Designing a nanobody against holo-[acyl-carrier-protein] synthase

The target is bacterial holo-[acyl-carrier-protein] synthase: MIVNVGLDMIEVARIRHALEDRAIGRRFRARVYTKKEIEYCEGKQQGKYESYAGRFAVKEAVMKALGRGWGSKVSWQEIEALPSPGGKPEIYLHNKTSAFARQLGIKHWSLSITHTESYAMAYVIALGD

The starting nanobody, numbered sequentially along its chain, is: QVQLQESGGGLVQPGGSLRLSCAASGDISDIINVGWYRQAPGHQRELVAVKASNGGPKYTESVKGRFTISRDNARKMVYLQMNSLKPEDTAVYYCNAYKVDFSRPGPSLYDYWGQGTQVTVSS

Modelled complex:
């Protein structure tokens, strides 16, 4: 059963500018992305900023799917988008964010990420039994 | 929040010059970019010039060499010097600031806009 859906689209350049800013970039990176996500994005031969933008869009889409009432129950660092062994991106929720999703009846997530040089988009489906 | 107020628009003959000013007030912390955009009747708003806090300015091709964006952080001002003006430069010019808001659990990305100032280059 579909519990909810979330969609987000973001300009790659906006994420690139935030990450590259000398005064802001380190704090932005640390507040938005997990260490594993940073390692994945920084290891890319091409499409580093597209990958960062895609993960930003995933976190936004997940927040939208969780709806209202999450307050301090959700952290962006607890929403993680990483490739599975087959290379397919998957969502991993941790700690309080995972607990909040379970309270809403969410058991699984379906994720699709796409991007161009200009835009990244993420669509998530929150699934329960 | 950020408030932006443009000034310096007006009517000018081809080949003339204008200097647009943008005064910023409110919470101006964590601004990534400032910029100027313009919108002519029947067209979408387009980028004219953008300046990051730690990068060189960038311009749309049609204004390179004629327009100069500058920023005065002490006075909280952004300027656009427009030289060699052409009739196709006629538009409403908008000041823009792109800011990160770290006050929420996930940082938010915002654009702030001024009301615009009219520039008219008579043919």
């Amino acid at each position: 059963m579909i519990v909810n859906v979330g969609l987000d689209m973001i300009e790659v350049a906006r994420i690139r500018h935030a990450l590259e800013d000398r005064a802001i970039g380190r704090r932005f990176r640390a507040r938005v992305y997990t260490k594993k996500e940073i390692e994945y994005c920084e290891g890319k031969q091409q499409g580093k900023y597209e990958s960062y933008a895609g993960r930003f869009a995933v976190k936004e889409a997940v927040m939208k799917a969780l709806g209202r009432g999450w307050g301090s129950k959700v952290s962006w660092q607890e929403i993680e988008a990483l490739p599975s062994p087959g290379g397919k991106p998957e969502i991993y929720l941790h700690n309080k964010t995972s607990a909040f999703a379970r309270q809403l009846g969410i058991k699984h997530w379906s994720l699709s990420i796409t991007h161009t040089e200009s835009y990244a988009m993420a669509y998530v489906i929150a699934l329960g039994d | 929040q950020v408030q932006l107020q443009e000034s310096g628009g007006g009517l000018v003959q081809p080949g003339g010059s204008l200097r647009l000013s943008c005064a910023a007030s409110g919470d101006i912390s964590d601004i990534i970019n400032v910029g100027w955009y313009r919108q002519a009747p029947g067209h979408q708003r387009e980028l004219v010039a953008v300046k990051a806090s730690n990068g060189g300015p960038k311009y749309t091709e049609s204004v390179k060499g004629r327009f100069t964006i500058s920023r005065d952080n002490a006075r909280k001002m952004v300027y656009l010097q427009m030289n060699s003006l052409k009739p196709e430069d006629t538009a409403v010019y908008y000041c823009n600031a792109y800011k990160v808001d770290f006050s929420r659990p996930g940082p938010s990305l915002y654009d702030y806009w001024g009301q615009g100032t009219q520039v008219t280059v008579s043919s």

All structures and binding effects here are computed predictions, not experimental findings.

Trial 1. Y98R+F102L+R104I alters CDR3 of the starting binder, our first working design. Tyr98 rests against target Arg14 and hydrogen-bonds to its backbone. Phe102 contacts target Ile24, Arg27, Phe28 and Arg31, and the backbones of Phe102 and Arg104 hydrogen-bond to that Arg31. In the prediction, the variant looks like a far worse binder than the working design. It has no reliable pose, and the three swaps cannot be judged separately from this result.

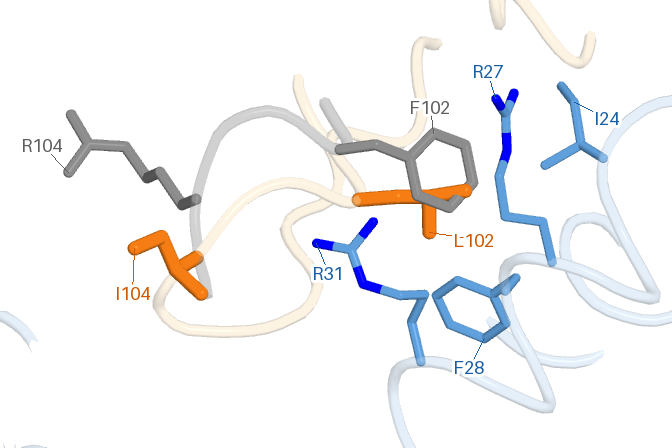
F102L+R104I laid onto the earlier design's pose, with old side chains gray, new ones orange, and target Ile24, Arg27, Phe28 and Arg31 blue. In every panel, a dashed line is a polar contact in that particular model; some don't hold up in repeat predictions, and the text doesn't count them.

Trial 2. Y98R alone replaces the ring lying against target Arg14. Predicted affinity is severely compromised. Again no dependable pose emerges, so this swap suffices for a large loss. A likely reason is that it puts one positive charge beside another.

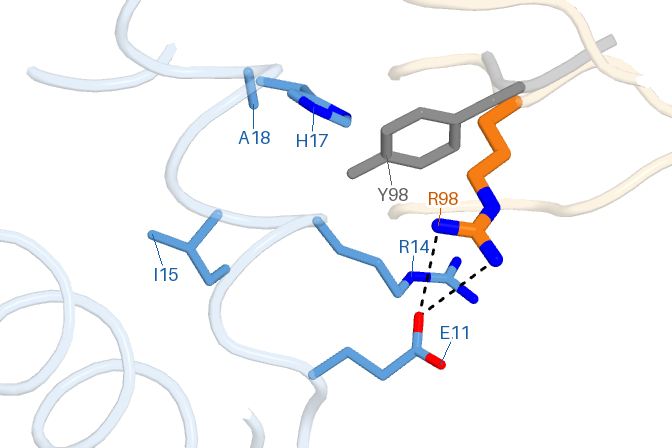
Y98R with target Glu11, Arg14, His17 and Ala18.

Trial 3. G106L adds a side chain to a CDR3 glycine that only grazes target Trp76. If the binder acquires it, the complex is expected to be less stable. Leu106 reaches target Met63 and Trp76, but binder Pro107 loses target Phe28. The added bulk may shift the loop, buying new contacts at the cost of a more useful one.

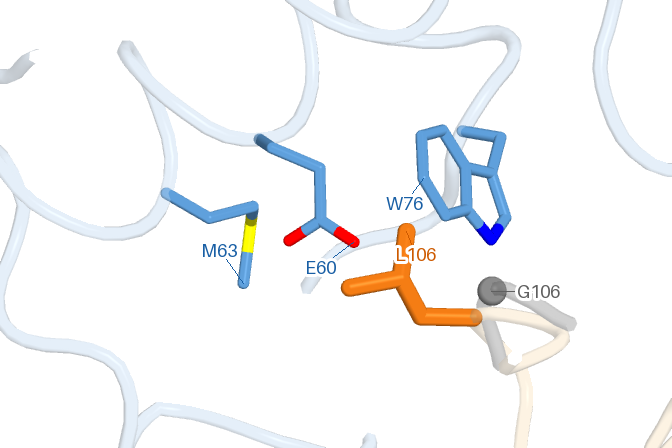
G106L with target Glu60, Met63 and Trp76.

Trial 4. F102Y+L109W+Y110H changes three CDR3 residues. Phe102 sits on the target helix around Phe28, Leu109 touches target Phe28 and Phe56, and Tyr110 brushes target Arg14. Our model estimates that binding is greatly diminished. No pose is trustworthy. Crowding by the added hydroxyl or the large tryptophan is plausible, but neither is tested alone.

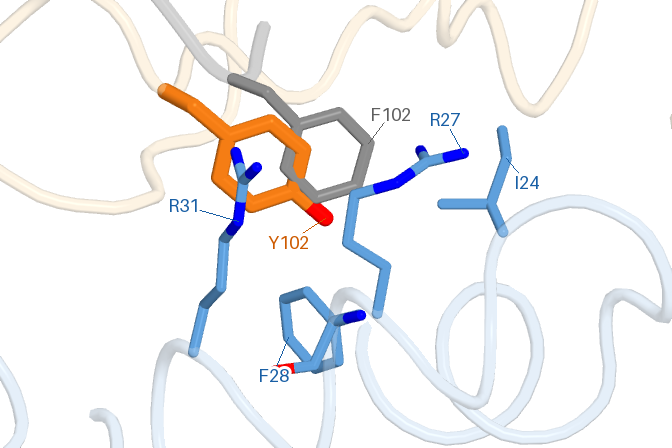
F102Y with target Ile24, Arg27, Phe28 and Arg31.

Trial 5. N54R+P105Y spans two loops. Asn54 in CDR2 contacts target Arg22, while Pro105 in CDR3 lightly touches target Arg31 and the loop from Trp70 to Trp76. The variant is predicted to bind less avidly than the working design. Arg54 lies near the like charge of target Arg22. Tyr105 meets target Trp70 and Gly71, and Pro107 gains target Trp76, but binder residues 102 and 104 lose their backbone hydrogen bonds to target Arg31. Removing the proline may reshape CDR3, although either swap could contribute.

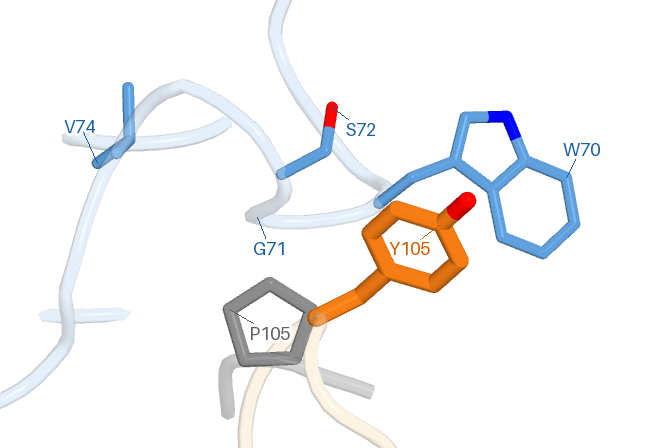
P105Y with target Trp70, Gly71, Ser72 and Val74.

Trial 6. V100L+F102L+L109M exchanges the CDR3 hydrophobic residues around target Phe28. Val100 also touches target Ile24, Phe102 spans target Ile24 to Arg31, and Leu109 reaches target Phe56. The modelled interaction loses strength against the working design. All the new side chains keep Phe28, but none holds Ile24 or Phe56. Binder Ala52 gains target His17, while Tyr98 loses its hydrogen bond and Pro107 loses target Phe28 and Arg31. This patch seems to need the right shape as well as nonpolar chemistry.

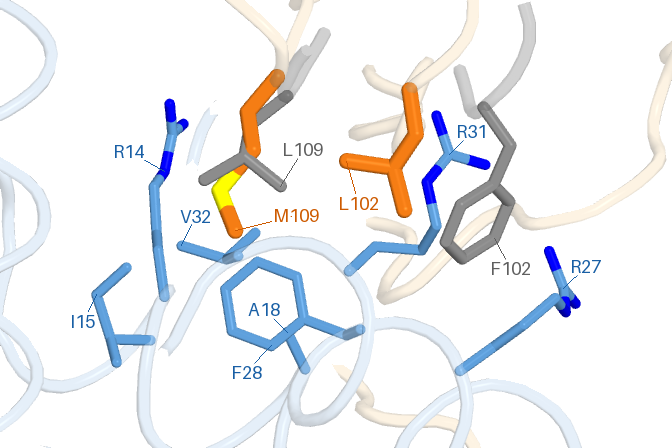
F102L+L109M with target Arg14, Arg27, Phe28, Arg31 and Val32.

Trial 7. G106E puts an acid in place of the glycine skimming target Trp76. The variant looks, by prediction, like a much worse binder than the working design. Glu106 hydrogen-bonds to target Ser75 and lies against Trp76, yet binder Tyr98 loses its hydrogen bond and Pro107 again leaves target Phe28. As with leucine, a side chain here appears to disturb the loop's seating.

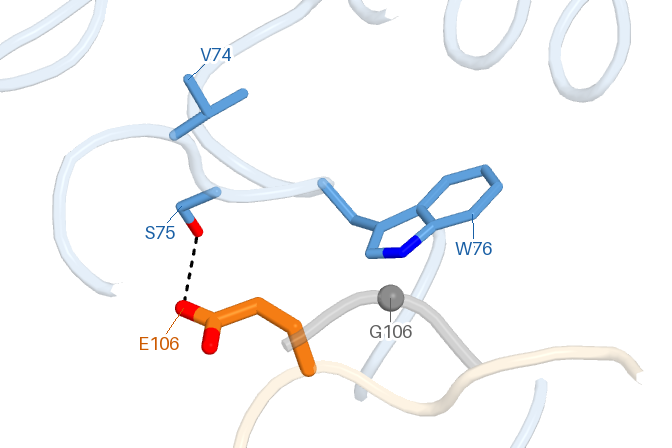
G106E with target Val74, Ser75 and Trp76.

Trial 8. Y98L+P107V replaces the tyrosine on target Arg14 and the proline touching target Phe28, Arg31 and Val32. Predicted affinity is improved, and this becomes the working design. Leu98 stays against Arg14 without the hydrogen bond, which thus seems dispensable. Val107 keeps the proline's partners and adds target Phe56. In CDR1, Ile32 gains target Asp21 and Ile24, and Asn33 settles against target His17. Closer nonpolar packing may explain the gain, but the two swaps share the credit.

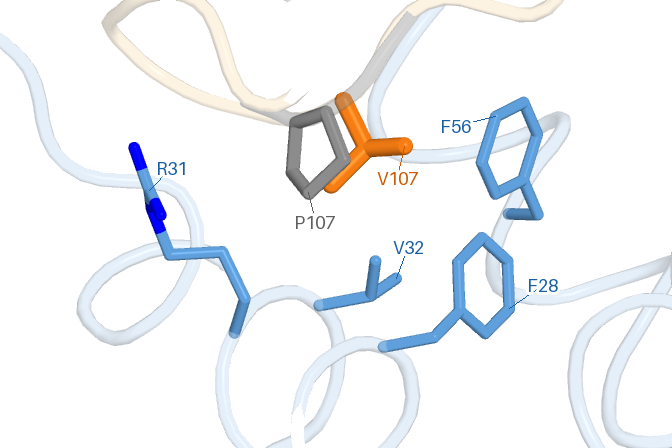
P107V with target Phe28, Arg31, Val32 and Phe56.

Trial 9. L98R replaces the new leucine beside target Arg14. With this swap, the complex is expected to be far less stable. No credible pose is found. Arginine has now cost heavily in two backgrounds, supporting the inference that Arg14 accepts a largely nonpolar neighbour here and repels a positive one.

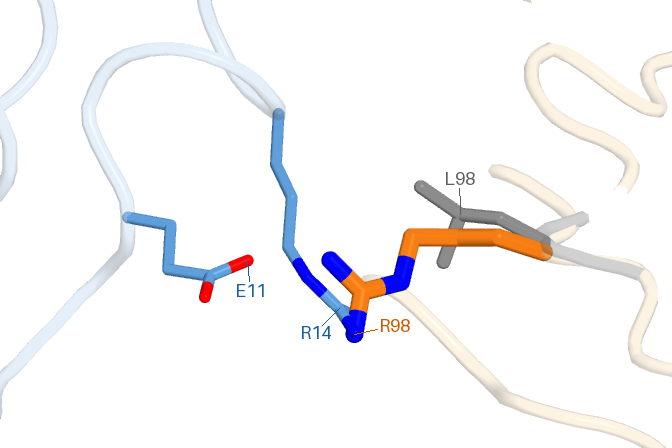
L98R laid onto the earlier design's pose, with target Glu11 and Arg14.

Trial 10. N54R alone replaces an asparagine that, in the current working design, hydrogen-bonds to the backbone of target Glu20. Our model estimates that binding is boosted, and the swap is carried forward. Arg54 lies along target Glu20 and Arg22. Its long side chain may offer enough contact, near an acid, to offset the neighbouring positive charge. This casts suspicion on P105Y in trial 5, though the background differs too.

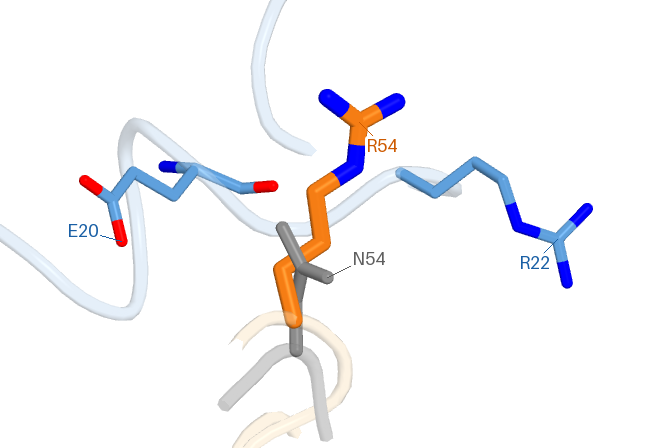
N54R with target Glu20 and Arg22.

Trial 11. F102M+V107F changes two binder residues that both contact target Phe28 and Arg31. Phe102 also covers target Ile24 and Arg27, and Val107 reaches target Val32 and Phe56. The variant is predicted to bind much less avidly than the working design. Met102 loses Ile24, and Phe107 abandons the valine's site for target Arg68. Binder Pro105 loses target Trp70, although Asp30 gains a salt bridge to target Arg27. The ring at 107 is probably too large for the site, but the methionine may also cost something.

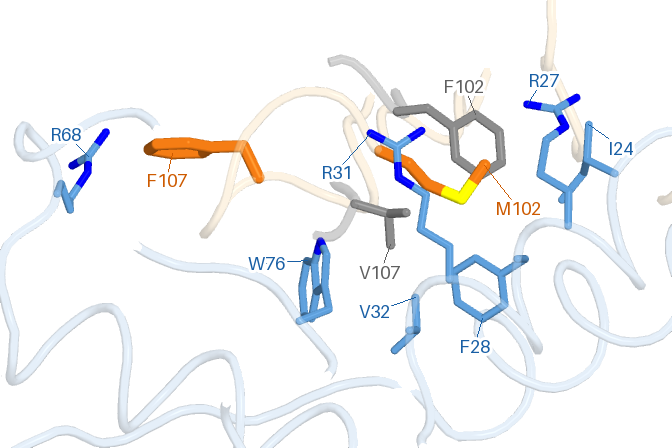
F102M+V107F with target Ile24, Phe28, Arg31, Val32 and Arg68.

Trial 12. L98Q+F102E puts polar side chains where leucine meets target Arg14 and phenylalanine meets target Ile24, Arg27, Phe28 and Arg31. The computed interaction loses much of its strength against the working design. No convincing pose remains. Although target arginines border both sites, the lost nonpolar surface probably matters more than any polar pairing on offer.

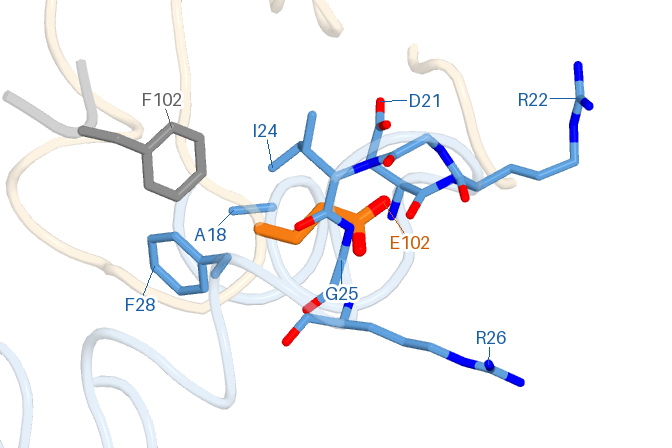
F102E laid onto the earlier design's pose, with target Asp21, Arg22, Ile24 and Phe28.

Trial 13. A52Q+S53H+D111E lengthens three side chains. In CDR2, Ala52 touches target His17 and Ser53 hydrogen-bonds to target Asp21. In CDR3, Asp111 forms a salt bridge with target Arg14. The variant looks like a far worse binder than the working design in the model. Gln52 and His53 make only glancing contact, and the hydrogen bond disappears. Glu111 keeps the salt bridge but approaches the like charge of target Glu11. Short side chains may simply fit these positions better.

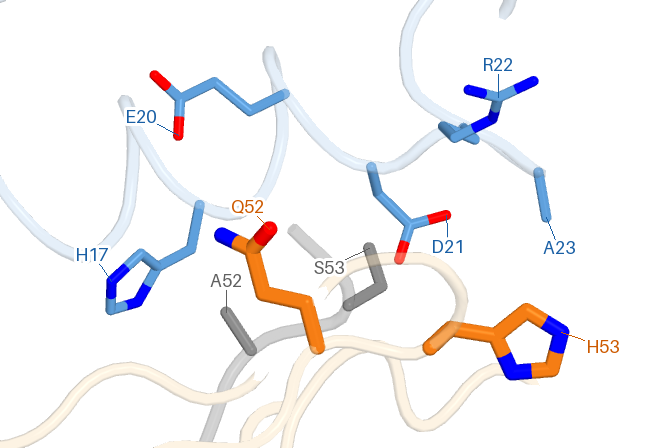
A52Q+S53H with target His17, Glu20 and Asp21.

Trial 14. I31R+G106E adds charges at two marginal contacts: Ile31 in CDR1 brushes target Asp21, and Gly106 brushes target Arg31 and Trp76. Predicted affinity is badly compromised. The variant cannot be placed reliably. G106E was already costly alone in trial 7, so we learn little about I31R.

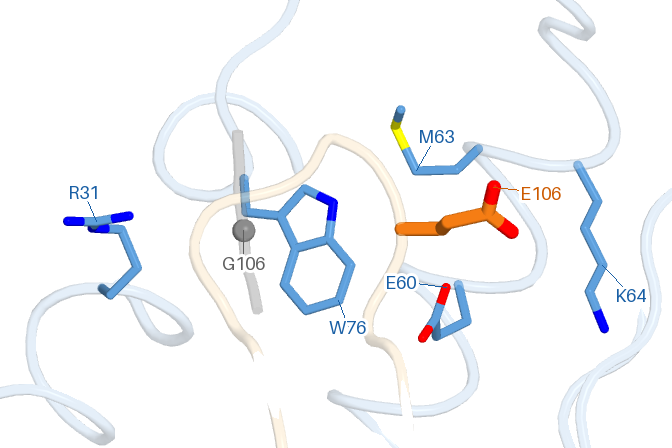
G106E laid onto the earlier design's pose, with target Arg31, Glu60, Met63 and Trp76.

Trial 15. F102L+G106P+L109D replaces the ring on the target's Phe28 helix, the glycine near target Trp76, and a leucine now touching target Arg14 and Phe56. Assuming the binder acquires all three, the complex is expected to be much less stable. No pose is dependable. A smaller side chain at 102, a constrained backbone at 106 and a charge beside Phe56 are all possible causes.

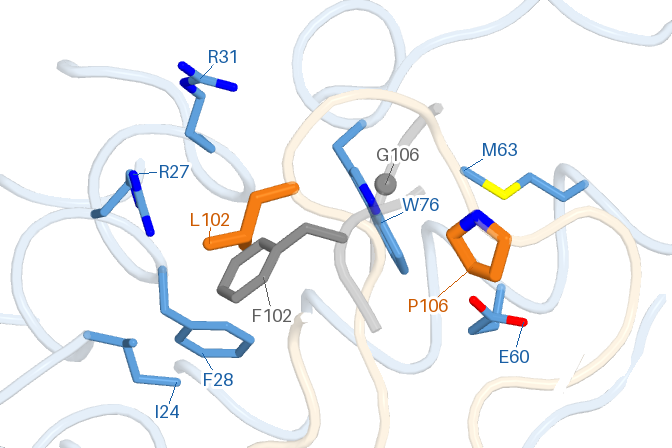
F102L+G106P with target Ile24, Phe28, Arg31, Met63 and Trp76.

Trial 16. N33H+V50L+K58Q alters CDR1 and CDR2. Asn33 touches and hydrogen-bonds to target His17, while Val50 and Lys58 have no lasting target contact. Our model estimates that binding is boosted, and all three swaps are kept. His33 preserves the asparagine's interactions, Leu50 reaches His17, and Gln58 grazes target Arg16. Binder Gly106 also gains a backbone hydrogen bond to target Arg31. Fuller enclosure of His17 and removal of a positive charge near Arg16 may both help, but no swap is isolated.

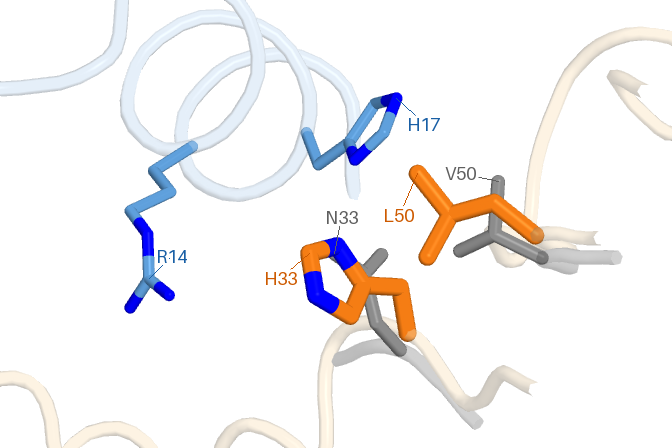
N33H+V50L with target Arg14 and His17.

The best design overall carries N33H+V50L+N54R+K58Q+Y98L+P107V. It has a confidently modelled interface and is predicted to bind far better than the starting nanobody.

Its sequence is: QVQLQESGGGLVQPGGSLRLSCAASGDISDIIHVGWYRQAPGHQRELVALKASRGGPQYTESVKGRFTISRDNARKMVYLQMNSLKPEDTAVYYCNALKVDFSRPGVSLYDYWGQGTQVTVSS

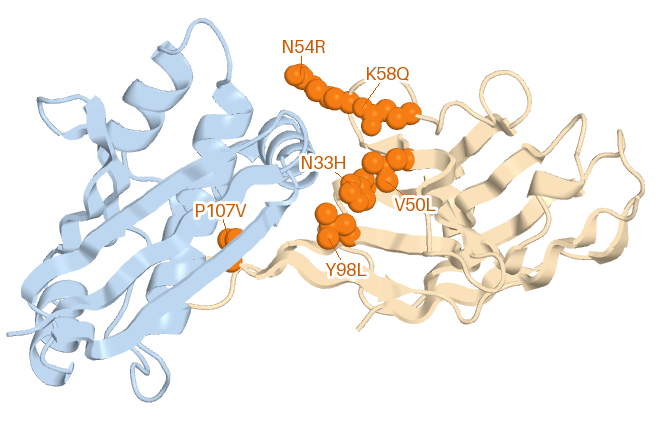
The final complex, with the target pale blue, the binder pale orange, and side chains that differ from the start as orange spheres.

The predictions favor a closely fitted, nonpolar CDR3 over target Ile24, Phe28, Val32 and Phe56, supplied by binder Val100, Phe102, Val107 and Leu109. Every variant replacing Phe102 fares worse, though always alongside other swaps. Binder Gly106 and Pro105 are best retained, with the proline against the target's Trp70 to Trp76 loop and the CDR3 backbone hydrogen-bonding to target Arg31.

Target Arg14 is best served by a nonpolar side chain at binder position 98 and a short acid at 111. Target His17 suits enclosure by binder Ile32, His33, Leu50 and Ala52. A small hydrogen-bonding residue at 53 suits target Asp21, and arginine at 54 suits the surface at target Glu20 and Arg22.

The predictions argue most directly against arginine at 98 and leucine or glutamate at 106. Combined swaps also caution against charges in the nonpolar patch and extra bulk at 52, 53 and 107. New contacts tend not to pay when they pull CDR3 away from target Phe28 and Arg31.